Engineer: We start from two sequences, the target's and the binder's.
Target, phosphoglucomutase from Eubacteriales (possibly one domain of it): MFVEKLNKKPSGVYIIEEEKDIVNGIWEGFLDHDNVNHQSISIYTEPKFTGEKVDNYFISTPSETPWKTHLKVFSKSEKIYIVYETTGDQVEAEDINSINQRFDDYRENGVIDGGYFIRDGDM
Starting binder, a 73-residue minibinder: SNSLPVEFFEIVLDADKENGLTRNEIIYLARVFVKENIKDKKEAKKLLKKVKESDDPIKTFKEIVEEYKKENQ
What does the site look like?

Analyst: The target offers strand residues Ile26, Glu28, Asn56, Tyr57, Phe58, Lys72 and Phe74, plus loop residues Val23 to Gly25, Glu52, Lys53, Asp55, Ser75 and Lys76. So there are exposed aromatic rings, several lysines and some accessible backbone. The binder meets them with its N-terminal loop and helices 1 and 2; helix 3 stays away from the target. Everything here, structures and outcomes alike, is a model's prediction: plausible, but not tested by experiment.

Engineer: The first step pairs N2H, in the N-terminal loop, with I11Y, on helix 1. Asn2 lies against the target's Lys53 and Val54, and Ile11 against its Asn24. What happens?

Analyst: The modelled interface deteriorates, so neither mutation is kept. His2 keeps Val54 but loses Lys53. Tyr11 gains a hydrogen bond to Asn24 and reaches Gly25, yet neighbouring Val12 loses Gly25 and Ile26. Perhaps the bulky tyrosine gains its contacts at its neighbour's expense, but the two mutations can't be separated.

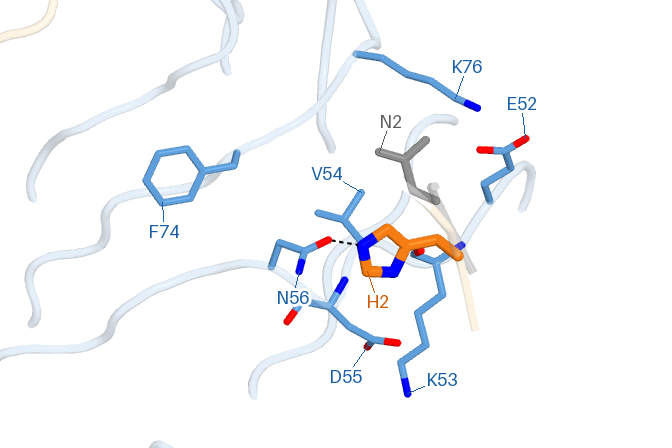
Close-up of N2H, old side chain gray, new one orange, with target residues Glu52, Lys53, Val54, Asp55, Asn56, Phe74 and Lys76 in blue. In every panel, a dashed line is a polar contact in that particular model; the text counts only contacts that most of the models share.

Engineer: Back to the starting design, then. This step combines L4F, in the N-terminal loop, with I11T. Leu4 touches the target's Asn56 and Ser75; Ile11 still rests on Asn24.

Analyst: Predicted affinity rises, and both mutations enter the working design. Phe4 keeps Asn56 and Ser75 and adds Phe74, while Thr11 stays on Asn24. The binder's Glu25 also picks up Phe74. A larger aromatic side chain meeting the target's own ring probably helps, though the step doesn't show how much either mutation contributes.

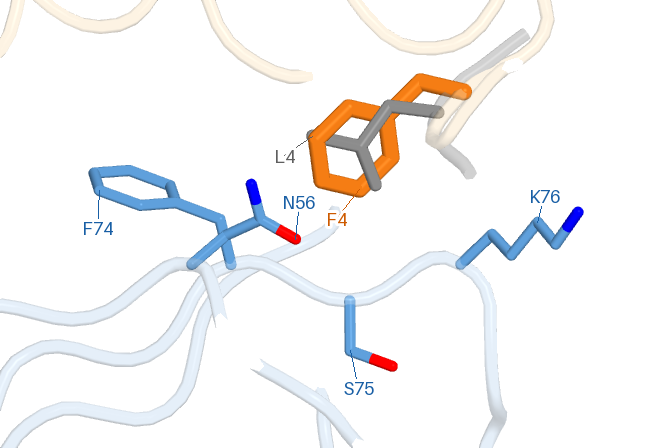
Close-up of L4F with target residues Asn56, Phe74, Ser75 and Lys76.

Engineer: Next come F8L on helix 1 and Y28E on helix 2. Phe8 covers the target's Gly25, Phe74, Ser75 and Lys76. Tyr28 hydrogen-bonds to Asn56 and lies against Asn56 and Phe58. Can they change together?

Analyst: This pair is predicted to be severely damaging, and the working design stays as it was. The model no longer places the binder reliably, so there are no new contacts to read. Both mutations remove an aromatic ring, and Glu28 puts a charge beside Phe58, which likely suits it poorly. Which one does more harm is unknown.

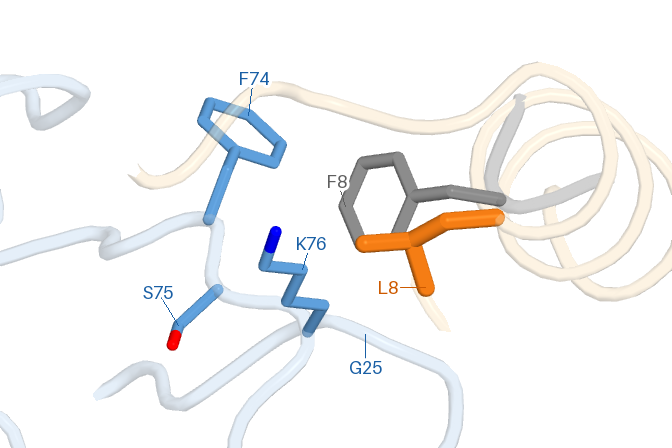
Close-up of F8L, laid onto the earlier design's pose, with target residues Gly25, Phe74, Ser75 and Lys76.

Engineer: And V12L on helix 1 with L21E, in the loop after it? Val12 sits on the target's Gly25, and Leu21 on its Phe74.

Analyst: The modelled interface deteriorates badly; both are dropped. Again the binding position becomes unreliable. One plausible cause is the negative charge replacing a greasy side chain next to Phe74, but the extra bulk of Leu12 could matter too.

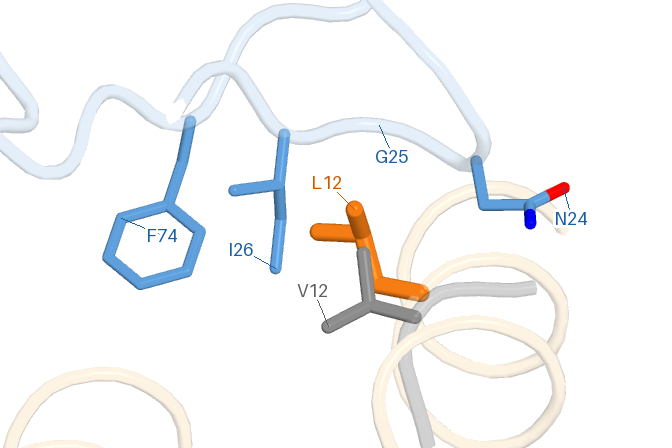
Close-up of V12L, laid onto the earlier design's pose, with target residues Asn24, Gly25, Ile26 and Phe74.

Engineer: Now a single mutation, L29Y on helix 2. Leu29 also touches the target's Phe74. Would an aromatic residue do there?

Analyst: Predicted affinity falls sharply, and Leu29 stays. With no dependable placement for the variant, the contacts can't say why. Tyrosine is larger and more polar than leucine, so it may simply not fit this spot.

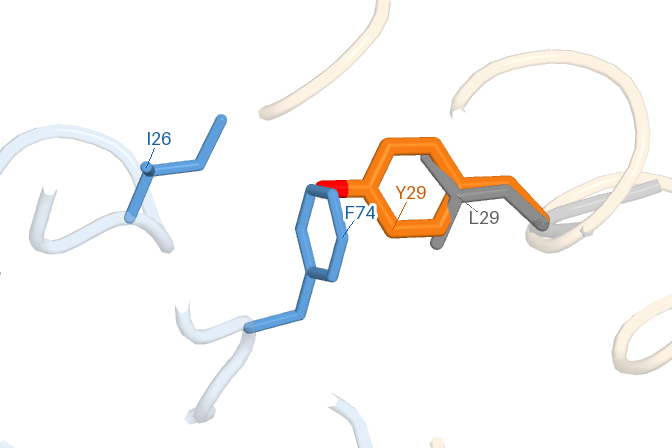
Close-up of L29Y, laid onto the earlier design's pose, with target residues Ile26 and Phe74.

Engineer: This step leaves the contact surface: E36D, on helix 2, and A44G, on helix 3. Neither old residue has a lasting contact with the target. Does anything change?

Analyst: It does: the pair is predicted to be advantageous, and the working design takes both. Asp36 and Gly44 don't touch the target either. Elsewhere, the backbone of Ser3 gains a hydrogen bond to Lys76 and Phe4 reaches Lys76, while Glu25 loses Phe74. How such distant mutations produce this isn't visible in the contacts, nor is each one's share.

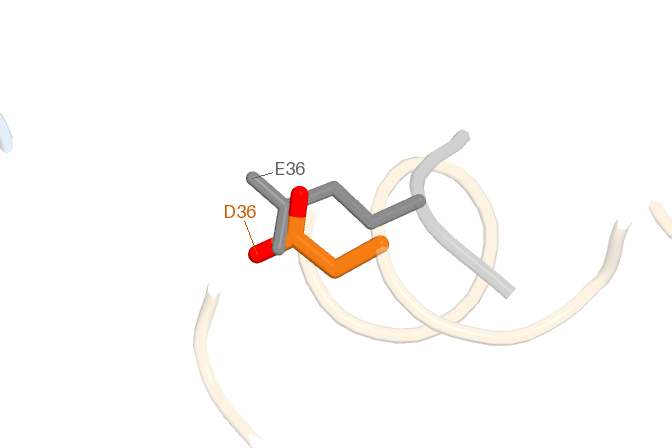
Close-up of E36D, with no target residue near enough to be drawn.

Engineer: Another helix 3 position away from the target: K46R. Lys46 has no steady contact.

Analyst: Predicted affinity is essentially unchanged, and the mutation isn't carried forward. Arg46 makes no steady contact either, and it keeps the positive charge, so a neutral result is unsurprising.

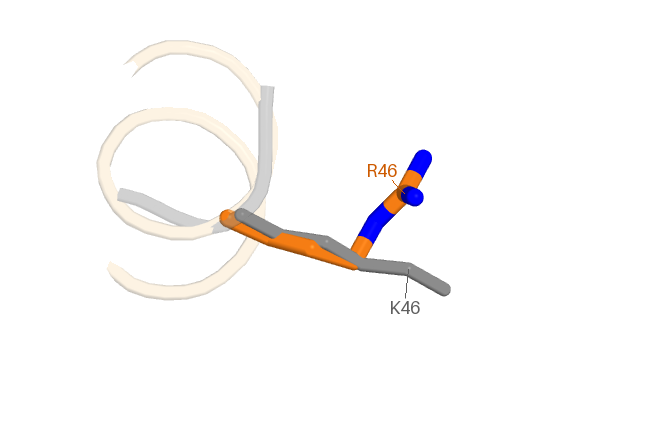
Close-up of K46R, with no target residue near enough to be drawn.

Engineer: Back to helix 1, with F8Y alone. Phe8 lies over the target's Gly25, Phe74, Ser75 and Lys76. What does one added hydroxyl do?

Analyst: The binder is predicted to bind better, and Tyr8 joins the working design. It keeps every contact of Phe8, and its side chain now hydrogen-bonds to the backbone of Gly25 and Ser75. Asn19's side chain also bonds to the backbone of Asn24, and Glu25 regains Phe74; in exchange, Val12 loses Ile26 and Leu21 loses Phe74. The likely gain is polar bonding added without giving up the ring.

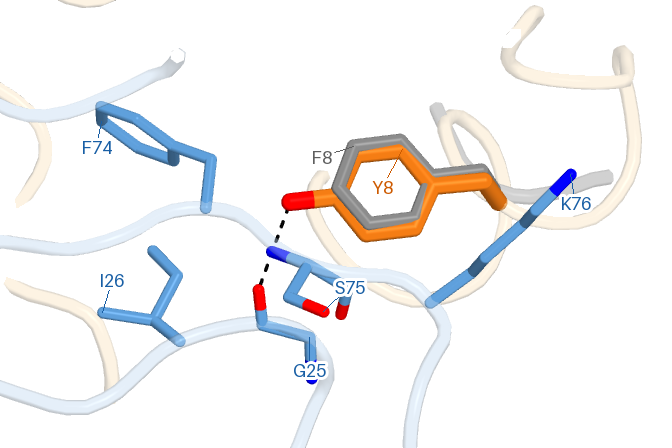
Close-up of F8Y with target residues Gly25, Ile26, Phe74, Ser75 and Lys76.

Engineer: Then Y8H, together with N2R. Tyr8 has the contacts just described; Asn2 only grazes the target's Glu52, Lys53 and Lys76.

Analyst: The modelled interface deteriorates severely, and both are rejected. The binder loses its reliable placement. Histidine's ring is smaller than tyrosine's and may cover less of the site, while Arg2 brings positive charge near two lysines. The step can't divide the blame.

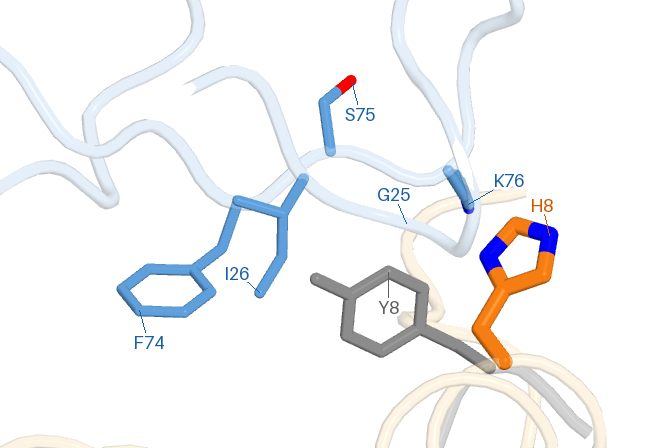
Close-up of Y8H, laid onto the earlier design's pose, with target residues Gly25, Ile26, Phe74, Ser75 and Lys76.

Engineer: Histidine appears twice in this step: F4H in the loop and V32H on helix 2. Phe4 covers the target's Asn56, Phe74 and Ser75; Val32 has only a marginal contact with Asn56.

Analyst: The double mutant is predicted to bind much worse, so the working design is unchanged. His4 lets go of all three residues and touches Lys76 instead. Tyr28 loses Phe74 as well, while His32 stays marginal at Asn56. The contacts point towards position 4, where a smaller, more polar ring probably replaces phenylalanine poorly, but that isn't isolated.

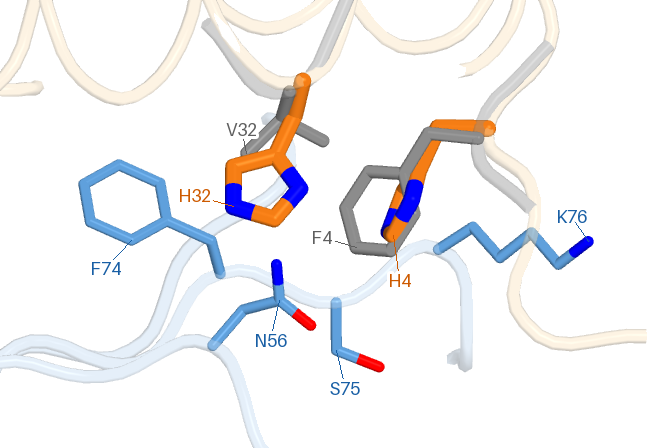
Close-up of F4H and V32H with target residues Asn56, Phe74, Ser75 and Lys76.

Engineer: Tyr8 again, now alone: Y8Q. Glutamine can also hydrogen-bond, so could it stand in at Gly25 and Ser75?

Analyst: Predicted affinity drops steeply, and Tyr8 stays. The variant has no trustworthy placement. Since this is a single mutation, the loss belongs to position 8: hydrogen-bonding ability without an aromatic ring appears not to be enough.

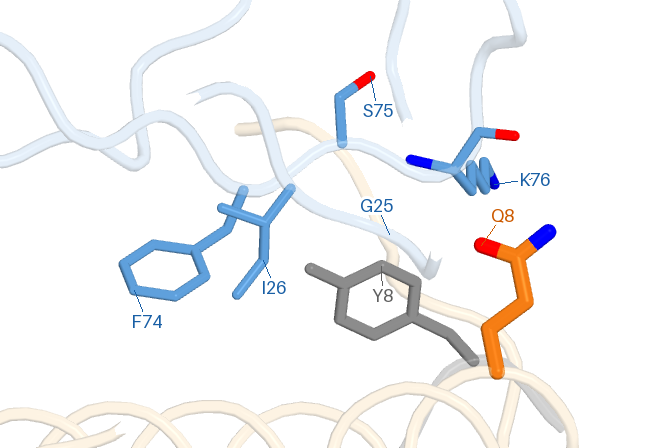
Close-up of Y8Q, laid onto the earlier design's pose, with target residues Gly25, Ile26, Phe74, Ser75 and Lys76.

Engineer: What about A15S, on helix 1, with L29T, on helix 2? Ala15 rests on the target's Asn24, and Leu29 on its Phe74.

Analyst: Very damaging, according to the model; neither is kept. The binding position is lost once more. Threonine is smaller and more polar than leucine, which probably weakens the contact with Phe74. Ser15 is a small change in size but adds polarity, and its part remains unknown.

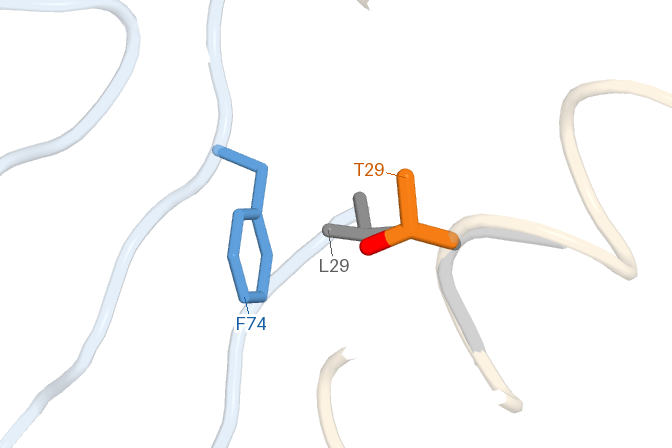
Close-up of L29T, laid onto the earlier design's pose, with target residue Phe74.

Engineer: Another pair on helix 1: Y8R and T11S. Tyr8 bonds to the backbone of Gly25 and Ser75 and covers Phe74 and Lys76; Thr11 touches Asn24.

Analyst: Predicted affinity is far lower, and the working design keeps Tyr8 and Thr11. No new contacts can be read with confidence. Arg8 would put a positive charge near the target's Lys76 and lacks the aromatic ring, a likely problem, though Ser11 changes at the same time.

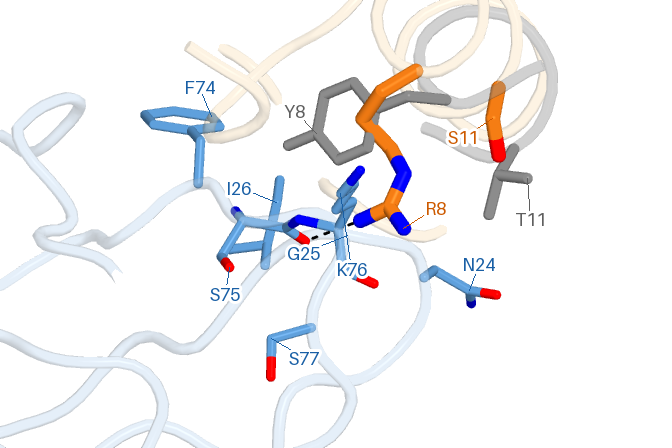
Close-up of Y8R and T11S with target residues Asn24, Gly25, Ile26, Phe74, Ser75, Lys76 and Ser77.

Engineer: This step joins T11V with Y28W. Thr11 is on Asn24; Tyr28 hydrogen-bonds to Asn56 and lies against Asn56, Phe58 and Phe74. Is a different aromatic acceptable at 28?

Analyst: The pair is predicted to bind worse, and it is set aside. Val11 still touches Asn24, and Trp28 still covers all three residues, but the hydrogen bond to Asn56 is gone and Glu25 loses Phe74. The missing bond is a reasonable suspect, with the caveat that both positions change.

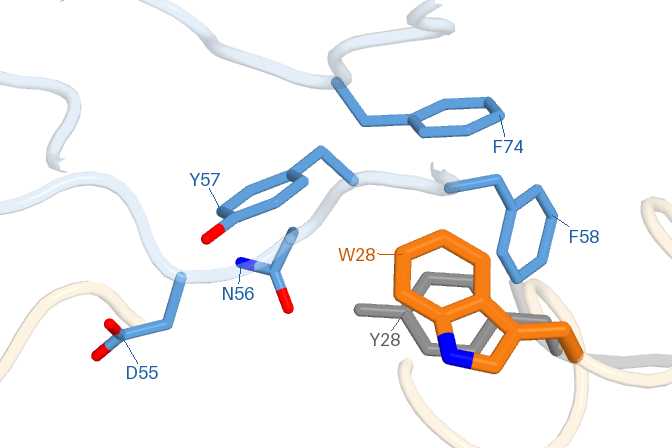
Close-up of Y28W with target residues Asp55, Asn56, Tyr57, Phe58 and Phe74.

Engineer: Next, F4R with Y8A. Phe4 covers Asn56, Phe74 and Ser75, beside Tyr8 on Gly25, Phe74, Ser75 and Lys76.

Analyst: The modelled interface suffers a large loss, and both mutations are refused. The binder can't be placed dependably. Two aromatic rings that share Phe74 and Ser75 disappear together, which probably explains much of it, but not which ring counts more.

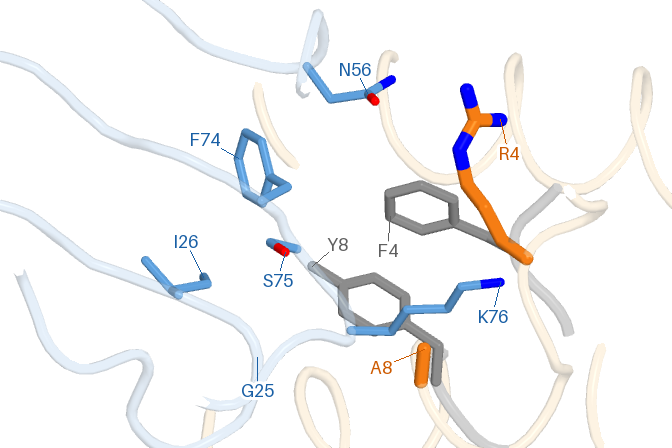
Close-up of Y8A and F4R, laid onto the earlier design's pose, with target residues Gly25, Ile26, Asn56, Phe74, Ser75 and Lys76.

Engineer: Now N19W, at the end of helix 1, with Y28M. Asn19's side chain bonds to the backbone of Asn24 and touches Ile26, while its own backbone bonds to Lys72. Tyr28 has the contacts we discussed.

Analyst: Predicted affinity is lower, so Asn19 and Tyr28 remain. Trp19 gains Val23 and Glu28, keeps Ile26 and retains the backbone bond to Lys72, but loses the side-chain bond to Asn24. Met28 covers the same residues as tyrosine without the bond to Asn56. Val12 regains Ile26 and Leu21 regains Phe74, while Phe4 loses Asn56. More surface contact seems not to repay the lost hydrogen bonds.

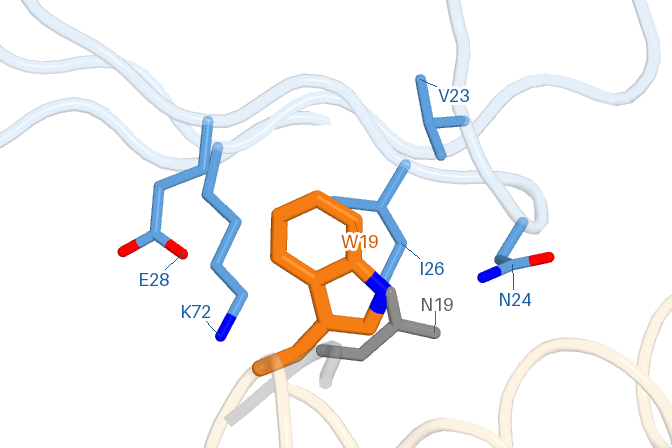
Close-up of N19W with target residues Val23, Asn24, Ile26, Glu28 and Lys72.

Engineer: V32T alone, on helix 2? Val32 is only marginally in contact with Asn56.

Analyst: It is predicted to be tolerated, with no real change, and the working design keeps Val32. Thr32 has no steady contact with the target. The two side chains are similar in size, and there was little contact to lose.

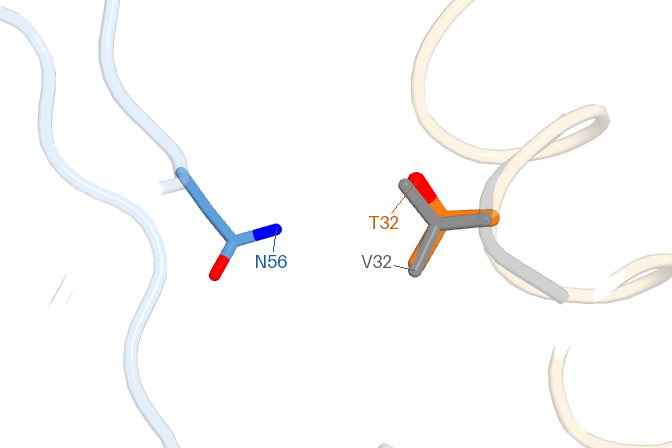
Close-up of V32T with target residue Asn56.

Engineer: And S3P, in the N-terminal loop? Ser3 holds Lys76 through a backbone hydrogen bond.

Analyst: Predicted affinity stays level, so Ser3 is retained. Pro3 keeps the backbone bond to Lys76. Because the side chain isn't what makes that contact, swapping it plausibly matters little.

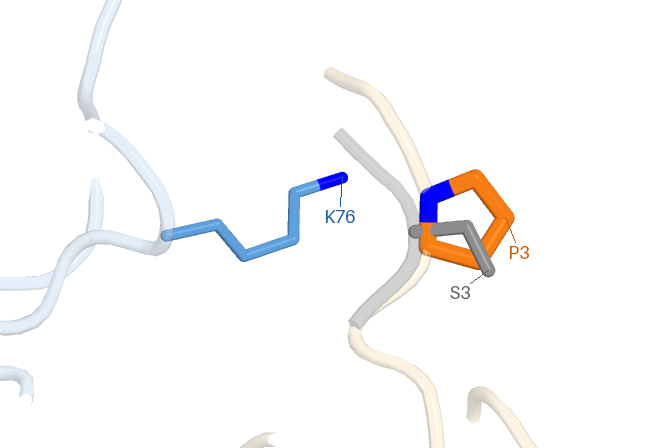
Close-up of S3P with target residue Lys76.

Engineer: Where does the working design end up?

Analyst: The best design is the one that came out of the F8Y step. It carries L4F, F8Y, I11T, E36D and A44G, and it is predicted to bind far better than the starting design.
Final binder: SNSFPVEYFETVLDADKENGLTRNEIIYLARVFVKDNIKDKKEGKKLLKKVKESDDPIKTFKEIVEEYKKENQ

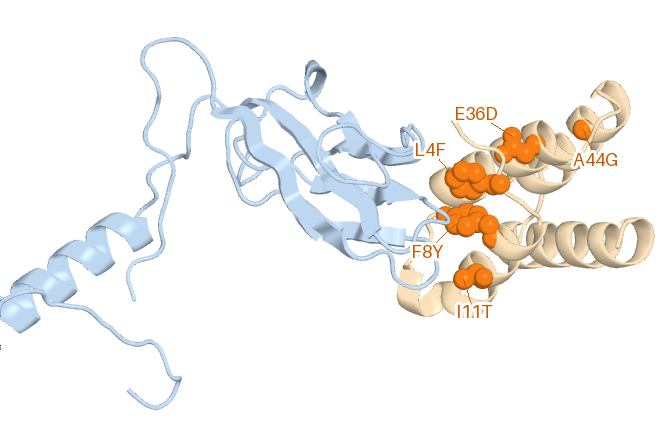
The whole final complex, target pale blue and binder pale orange, with the side chains that differ from the start as orange spheres.

Engineer: What does this target want from a binder?

Analyst: The predictions favor an aromatic, partly polar surface around the target's Phe74. Position 8 gives the clearest lesson: tyrosine beats phenylalanine, because it probably combines ring contact with bonds to the backbone of Gly25 and Ser75. Glutamine alone fails there, and leucine, histidine, arginine and alanine all fail in pairs.

Position 4 appears to want phenylalanine, against Asn56, Phe74 and Ser75; leucine is the weaker starting point, and histidine and arginine do badly, though always alongside another mutation. Position 28 favors tyrosine, which covers Phe58 and Phe74 and bonds to Asn56. Glutamate, tryptophan and methionine all come out worse, again only in pairs. Position 29 wants leucine on Phe74: tyrosine alone is damaging, and threonine fails in a pair.

On helix 1, Asn19 is worth keeping for its bond to the backbone of Asn24, with the caution that tryptophan was tried only beside Y28M. Thr11 sits in the best design, but its own value is never isolated. Glu25 forms a salt bridge with Lys72, a sensible charge match that no step tests.

Positions 3, 32 and 46 tolerate the single changes tried. E36D and A44G help as a pair, for reasons the contacts don't reveal. What the predictions advise against is giving up the aromatic ring at position 8, placing charge against Phe58 or Phe74, and trading a specific hydrogen bond for mere bulk; the last two rest on paired mutations, so they are leanings rather than rules.